# Designing an antibody against an ANTAR domain-containing protein

The target is an ANTAR domain-containing protein from Chloroflexota, possibly just one domain of it. Its site is largely helical, with hydrophobic side chains interspersed with polar and acidic ones.

Target sequence: MLGAHEQRSEVARLLSQISSEYEAAQRGLVGLSYGMSQHDFITARMENMGQLHTELQSIVGDVAIAMIADRLNTIHS

The binder is an antibody Fv that starts as: VH: QVQLQESGAELVRPGASVKLSCKASGYTSTNDYINWVKQRPGQGLEWIGNINLNNGNTNYNQKFKDKATLTVDKSSNTAYIQLSSPTSEDSAVYYCTRLTSFAVYWGQGTTLTVSA VL: DIQLTQSPALMSASPGEKVTMTCSASSSRSIIYWYQQKPRSSPKPWIYLPKFLASGVPARFSGSGSGTSYSLTISSMEAEDAATYYCQQYYMSYQTFGGGTKLELK

Structure prediction before any mutation:
């Protein structure tokens, strides 16, 4: 039973977590792995982002993919 | 770990009803969609539509709205596609897929042949 | 208007050549995927987001792009890279495919 204000806060939190996982995956591409194989590290980040997408979608529906795309486009620029 | 297991190859007469299945395993109970994709021999990939495994909500490519009916059995995590009045143009491989923004899974494909 | 345009439809390359193919999305608010498909096989995930290689993809492959314009590059063509490459757009409730780029070994 989240109000509109609490939903916005949760959406912002999920998008921030997605951004953090994406940036961690990018660091893994450039060889900043943490003991295990680079592939295993990047795969874990992708799976976490997939879970966060599912959580976001349960709140905002199909617009979740558009919100994620907007966030990732700002990271690239 | 998500896996998608599709039903076996089918050979049907024109007009005979056909129903293909896709069993999802390795996860439970979230807002997950199973997609269906068609590929005719030597041709490209066409998205047919998808269905939510939890609540049965569907989205269709308008091209396939009168051809395909998507259903789900929640108890077995199985999605189905039923093709009405199959013709030779429905002969194709049918894939089921699960996508999030960052995770992509494909079934092995089901070959459907419609012949007289 | 949910359209995804791939070009070229057909190309060939000799071993060692650099290969680049493109995918144009109808909206910048979509996620783009790349797949490799060989005859008699299902499509295989190849590139995500637009620069992350799927498991088992050789390092000679790279992806780039943002907004509506994306590319897949092979730095040095090998015989095993001959395949058809598809891009896919995930936008709202729709998941459309490009027409594919068939890459042949010259």
């Amino acid at each position: 039973m989240l109000g509109a204000h609490e939903q916005r806060s949760e959406v912002a939190r999920l998008l921030s977590q997605i951004s953090s996982e994406y940036e961690a995956a990018q660091r893994g591409l450039v060889g900043l792995s943490y003991g295990m194989s680079q592939h295993d590290f990047i795969t874990a980040r992708m799976e976490n982002m997939g879970q966060l997408h599912t959580e976001l979608q349960s709140i905002v529906g199909d617009v979740a993919i558009a919100m994620i795309a907007d966030r990732l486009n700002t990271i690239h620029s | 770990q998500v896996q998608l297991q599709e039903s076996g190859a089918e050979l049907v007469r024109p007009g005979a009803s056909v129903k293909l299945s896709c069993k999802a395993s390795g996860y439970t109970s979230t807002n997950d969609y199973i997609n269906w994709v068609k590929q005719r021999p030597g041709q490209g990939l066409e998205w047919i539509g998808n269905i939510n495994l939890n609540n049965g909500n569907t989205n269709y490519n308008q091209k396939f709205k009168d051809k395909a009916t998507l259903t789900v059995d929640k108890s077995s995590n199985t999605a189905y596609i039923q093709l009405s009045s199959p013709t030779s143009e429905d002969s194709a491989v049918y894939y089921c897929t699960r996508l999030t923004s960052f995770a992509v899974y494909w079934g092995q494909g089901t070959t459907l042949t419609v012949s007289a | 208007d949910i359209q995804l345009t791939q070009s070229p439809a057909l190309m060939s390359a000799s071993p060692g050549e650099k290969v680049t193919m493109t995918c144009s999305a109808s909206s910048s608010r979509s996620i783009i995927y790349w797949y490799q498909q060989k005859p008699r096989s299902s499509p295989k995930p190849w590139i995500y987001l637009p620069k992350f290689l799927a498991s088992g993809v050789p390092a000679r492959f790279s992806g780039s792009g943002s907004g509506t314009s994306y590319s897949l590059t092979i730095s040095s063509m090998e015989a095993e890279d001959a395949a058809t490459y598809y891009c896919q757009q995930y936008y709202m409730s729709y998941q459309t495919f490009g027409g594919g780029t068939k890459l042949e070994l010259k």

All structures and binding outcomes here are computed predictions, not measurements. Numbering is sequential along each chain, with no antibody numbering scheme. Each variant is made from, and compared with, the parent sequence, meaning the best design so far.

## Variant 1

Do light-chain S28->Y, I31->V and S55->A enhance binding?

Prediction: No, they reduce modelled binding. Light-chain Y28 keeps the backbone hydrogen bond to target N73, and A55 settles against target H39. The shorter V31 holds target I65 but loses A69, while light-chain G67 loses its bond to target N73. These losses may outweigh the gains, and the parent sequence stays.

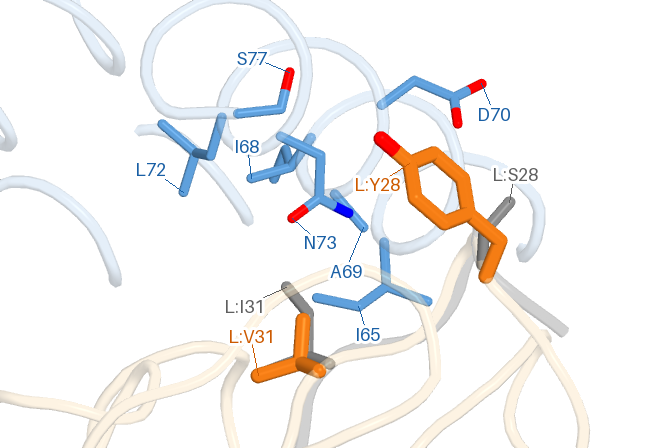
Light-chain I31->V and S28->Y near target I65, A69 and N73, with old side chains gray, new ones orange and target residues blue. Each close-up shows one of several predicted models, with close polar atoms joined by dashes; the discussion ignores those that don't recur across predictions.

## Variant 2

Are light-chain R29->K and S93->Y bad news for binding?

Prediction: Yes, binding is expected to suffer. Light-chain K29 preserves the salt bridge to target D70, and Y93 makes fuller contact with target D62. Target H53 trades light-chain Y90 for heavy-chain F102. The contacts do not clearly explain the decline.

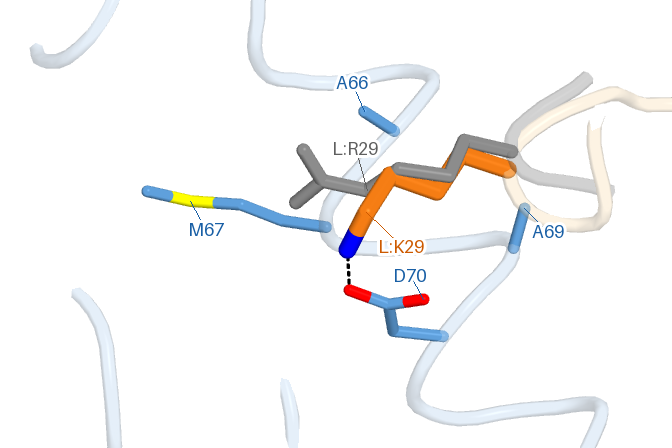
Light-chain R29->K beside target A66 and D70.

## Variant 3

What impact do heavy-chain F102->G and light-chain Y90->F and S93->R have on binding strength?

Prediction: Computed strength falls sharply, and the antibody cannot be placed reliably. Glycine removes the ring that lies among target I18, M46, M49, G50, I68 and L72. Emptying this hydrophobic patch is a plausible cause, though the light-chain mutations may contribute.

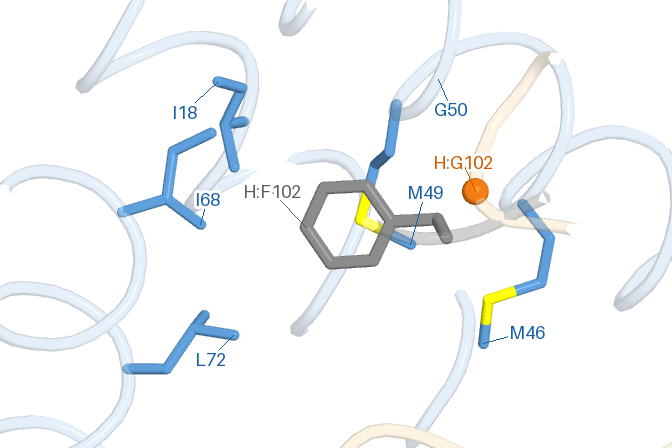
Heavy-chain F102->G, overlaid on the parent's pose, among target M46, M49 and I68.

## Variant 4

Does pairing heavy-chain F102->Y with light-chain F52->T improve binding?

Prediction: No, expected binding is far weaker, with no dependable arrangement of the complex. Tyrosine brings a hydroxyl into mostly nonpolar surroundings, while threonine replaces a ring spanning target Y22, A25, Q26, L29 and M46. Either could disrupt the fit.

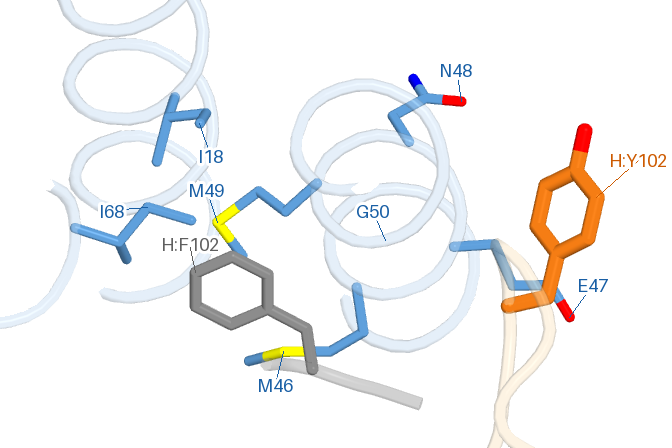
Heavy-chain F102->Y, superimposed on the parent's pose, near target M46, M49 and I68.

## Variant 5

Do light-chain R29->L and S55->H hurt binding?

Prediction: Yes, modelled binding suffers badly, and the antibody's position is uncertain. Leucine cannot reproduce arginine's salt bridge to target D70, and histidine adds bulk where serine only grazes target H39. Their effects cannot be separated.

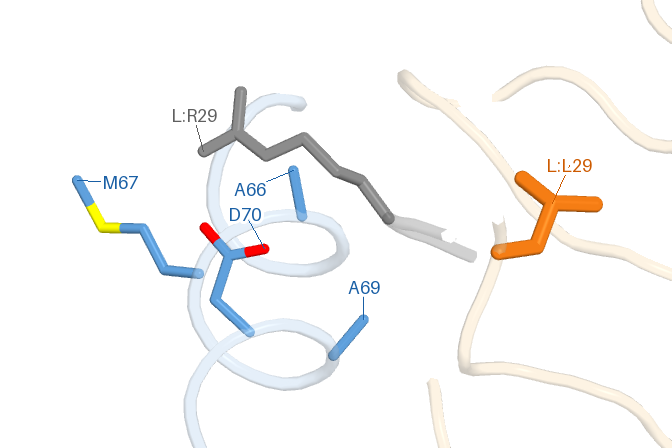
Light-chain R29->L, overlaid on the parent's pose, beside target A66 and D70.

## Variant 6

How do heavy-chain F102->L and light-chain S30->D affect binding strength?

Prediction: Computed strength drops steeply, leaving no trustworthy structure. Leucine is hydrophobic but lacks phenylalanine's broad, flat face. Aspartate introduces negative charge near target A69, where neighbouring D70 might repel it.

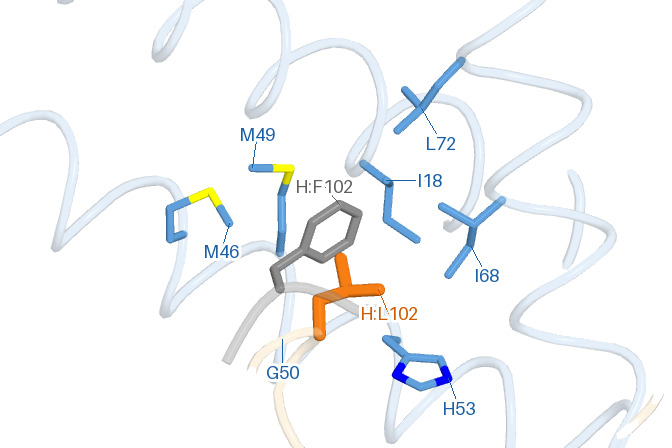
Heavy-chain F102->L among target M46, M49, H53 and I68.

## Variant 7

Do heavy-chain S101->G and light-chain M92->S and S93->R strengthen binding?

Prediction: No, expected binding is about the same. Glycine gives up serine's hydrogen bonds to target H53. Light-chain S92 exchanges methionine's packing for a hydrogen bond to the backbone of target D62, and light-chain R93 forms a salt bridge with that aspartate. Gains and losses may cancel, and the starting design remains the parent sequence.

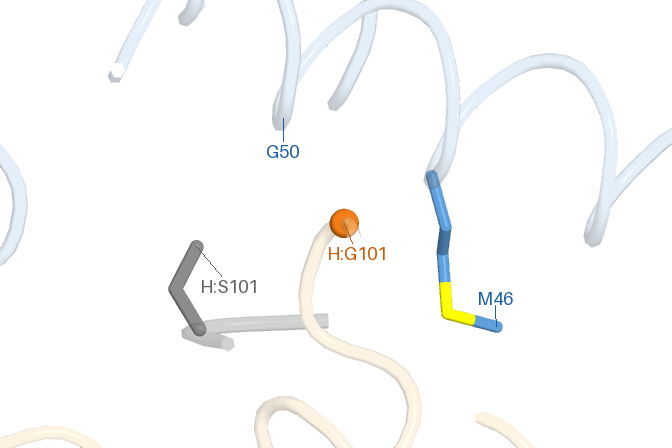
Heavy-chain S101->G near target M46 and G50, with the parent overlaid on the variant's pose.

## Variant 8

Are heavy-chain A103->R and light-chain I31->L and S93->Y bad news for binding?

Prediction: No, good news: modelled binding rises greatly. Heavy-chain R103 hydrogen-bonds to target T43, where alanine has no stable contact. Light-chain L31 retains target I65 and A69, and Y93 rests against target D62. Heavy-chain N31 gains target Q57, although heavy-chain S101 loses its hydrogen bonds to target H53.

The wider reach may help, but no mutation earns sole credit, and S93->Y also appears in the poorer variant 2. All three are carried into the new parent sequence.

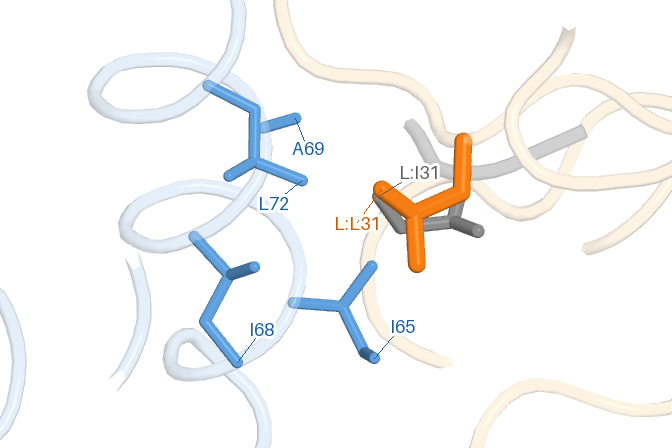
Light-chain I31->L beside target I65 and A69.

## Variant 9

What do heavy-chain S101->R and light-chain L31->I do to binding strength?

Prediction: Computed strength decreases greatly. Heavy-chain S101 now lies against target E47, and arginine turns that contact into a salt bridge. The restored isoleucine still meets target I65 and A69, while light-chain M92 loses target V63. These modest shifts leave so large a decline unexplained.

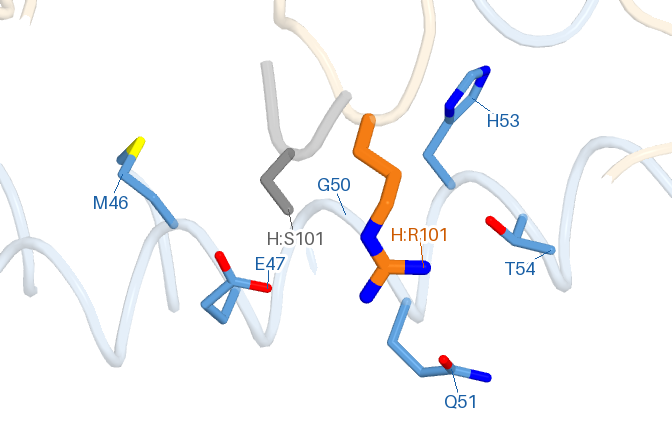
Heavy-chain S101->R near target E47 and G50.

## Variant 10

Do light-chain F52->Y and Y90->F enhance binding?

Prediction: No, they reduce expected binding substantially. Light-chain Y52 keeps target I42 and M46 but loses Y22, A25, Q26 and L29, suggesting that the hydroxyl displaces the ring. Light-chain F90 loses tyrosine's faint contact with target I65, and light-chain G67 no longer bonds to target N73.

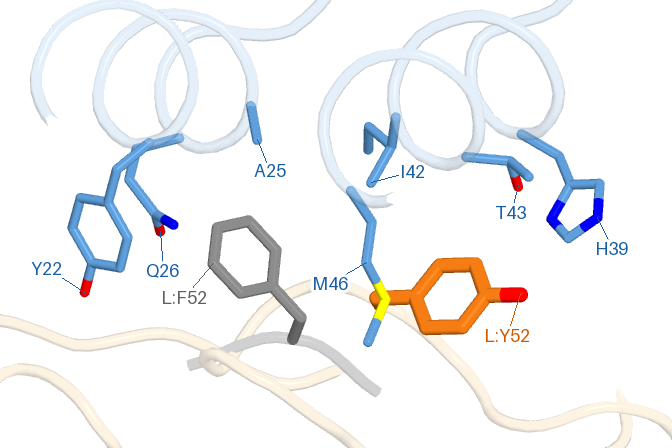
Light-chain F52->Y with target Y22, Q26, I42 and M46.

## Variant 11

Do light-chain R29->S and L49->F spell trouble for binding?

Prediction: Yes, modelled binding is much weaker. Serine forfeits the salt bridge to target D70 and the packing against A66. Phenylalanine touches target Y22, M46, M49 and L72, but the backbone hydrogen bond to Y22 disappears. The added hydrophobic contact apparently fails to compensate.

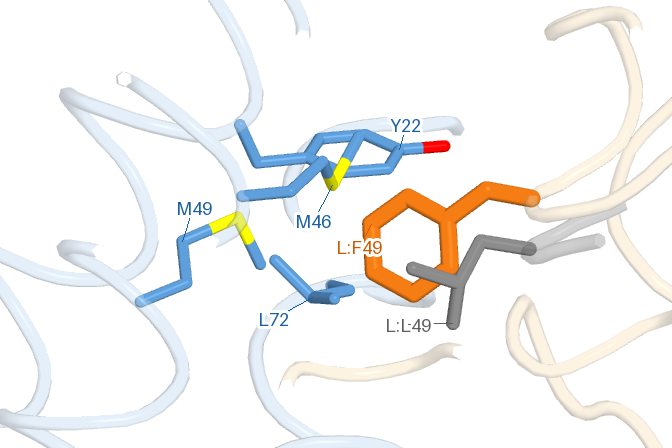
Light-chain L49->F among target Y22, M46, M49 and L72.

## Variant 12

How does binding strength respond to heavy-chain Y33->H and light-chain L49->P?

Prediction: Computed strength plunges, and no reliable complex emerges. In the parent sequence, heavy-chain Y33 hydrogen-bonds to target D62, which the shorter histidine may not reach. Proline constrains the backbone and lacks an amide hydrogen, so it could upset the bond between light-chain L49 and target Y22.

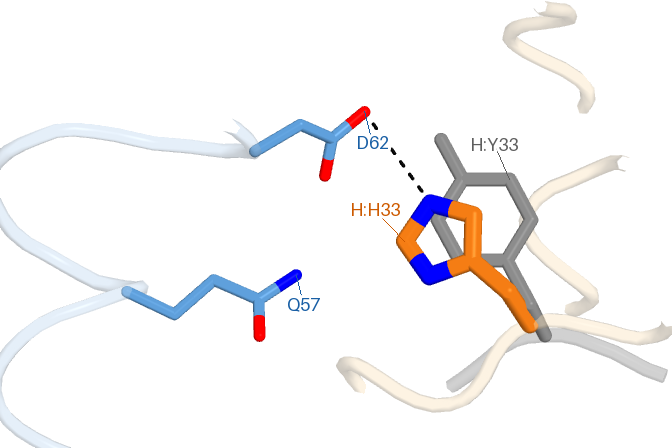
Heavy-chain Y33->H near target Q57 and D62.

## Variant 13

Does combining heavy-chain F102->Y with light-chain R29->V and L49->H improve binding?

Prediction: No, expected binding falls heavily, and the antibody's placement is unresolved. Valine removes the charge facing target D70, while tyrosine and histidine bring polar groups toward target M49 and M46, respectively. Any of these could contribute.

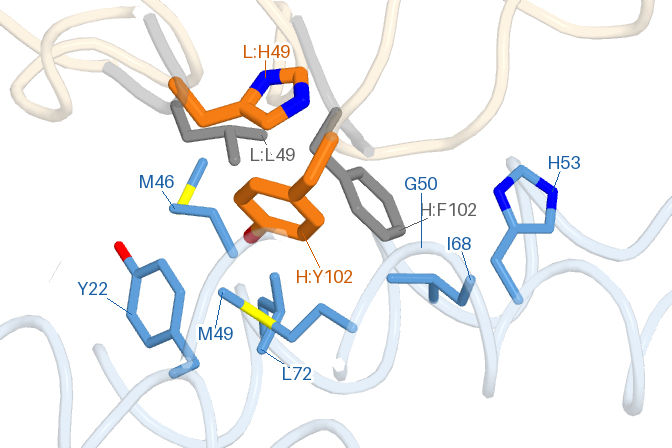
Heavy-chain F102->Y and light-chain L49->H near target Y22, M46, M49 and H53.

## Variant 14

Are light-chain R29->K and Q95->L bad news for binding?

Prediction: No, modelled binding rises. Lysine stays against target A66 and D70 without arginine's salt bridge, and neither residue at light-chain position 95 steadily touches the target. The contacts do not explain the gain. Since R29->K also appears in the poorer variant 2, an indirect effect of leucine is possible but unproven. Both mutations join the parent sequence.

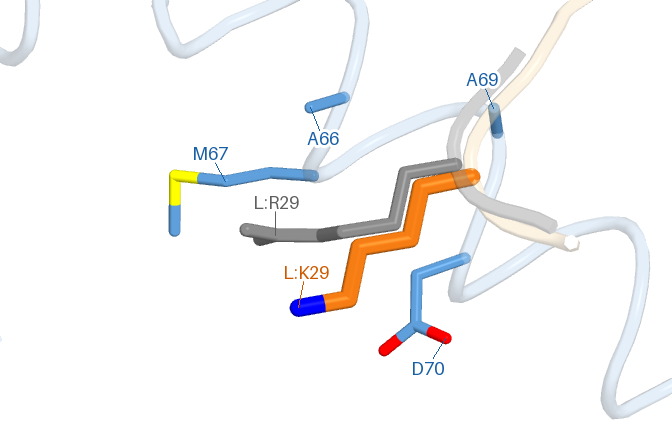
Light-chain R29->K alongside target A66, A69 and D70.

## Variant 15

What is the impact of heavy-chain F102->Y and light-chain F52->I and Y93->P on binding strength?

Prediction: Computed strength decreases sharply. Heavy-chain Y102 gains a hydrogen bond to target H53 but loses target I68. Light-chain I52 no longer reaches target L29, I42 or M46, and proline gives up target D62. Lost packing probably outweighs the new bond, and the parent sequence stays.

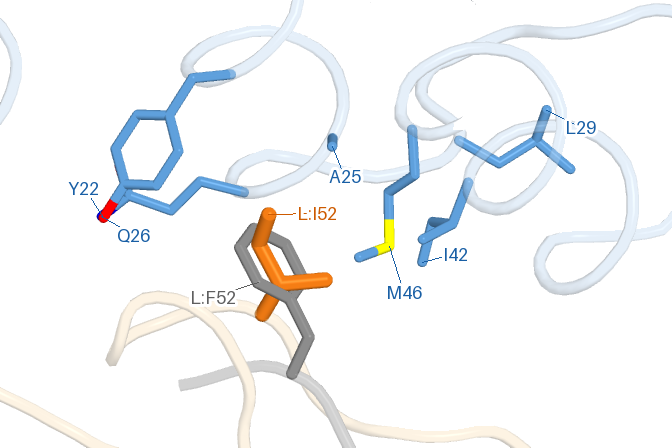
Light-chain F52->I with target Y22, L29, I42 and M46.

## What does this target want from a binder?

The best design is variant 14, predicted to bind far better than the start through a confidently modelled interface. It carries heavy-chain A103->R and light-chain R29->K, I31->L, S93->Y and Q95->L.

Final sequence: VH: QVQLQESGAELVRPGASVKLSCKASGYTSTNDYINWVKQRPGQGLEWIGNINLNNGNTNYNQKFKDKATLTVDKSSNTAYIQLSSPTSEDSAVYYCTRLTSFRVYWGQGTTLTVSA VL: DIQLTQSPALMSASPGEKVTMTCSASSSKSLIYWYQQKPRSSPKPWIYLPKFLASGVPARFSGSGSGTSYSLTISSMEAEDAATYYCQQYYMYYLTFGGGTKLELK

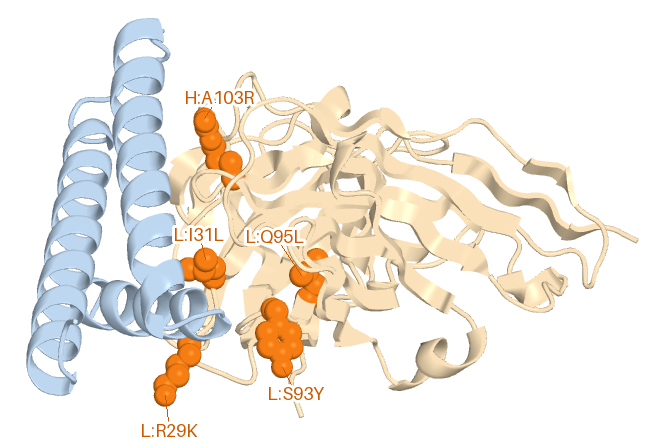
The final complex, with the target pale blue, the binder pale orange and side chains that differ from the start as orange spheres.

The predictions favor two phenylalanine anchors: heavy-chain F102 against target M49, G50, H53 and I68, and light-chain F52 across target Y22, A25, Q26, L29, I42 and M46. Leucines support them, with light-chain L31 on target I65 and A69, and light-chain L49 on target M46. Backbone hydrogen bonds link light-chain L49 to target Y22, and light-chain S28 and G67 to target N73.

At the acidic spots, they favor a long, positive side chain at light-chain position 29 beside target D70, and tyrosines at heavy-chain 33 and light-chain 93 beside target D62. Heavy-chain R103 and light-chain L95 arrive in favorable combinations, although neither makes a steady contact in the final complex.

The predictions argue against replacing either anchor, even with tyrosine, changing light-chain L49, or removing the charge at light-chain 29, though each warning rests on combined mutations. They favor preserving close hydrophobic packing, and an added salt bridge or hydrogen bond is no assurance of stronger predicted binding.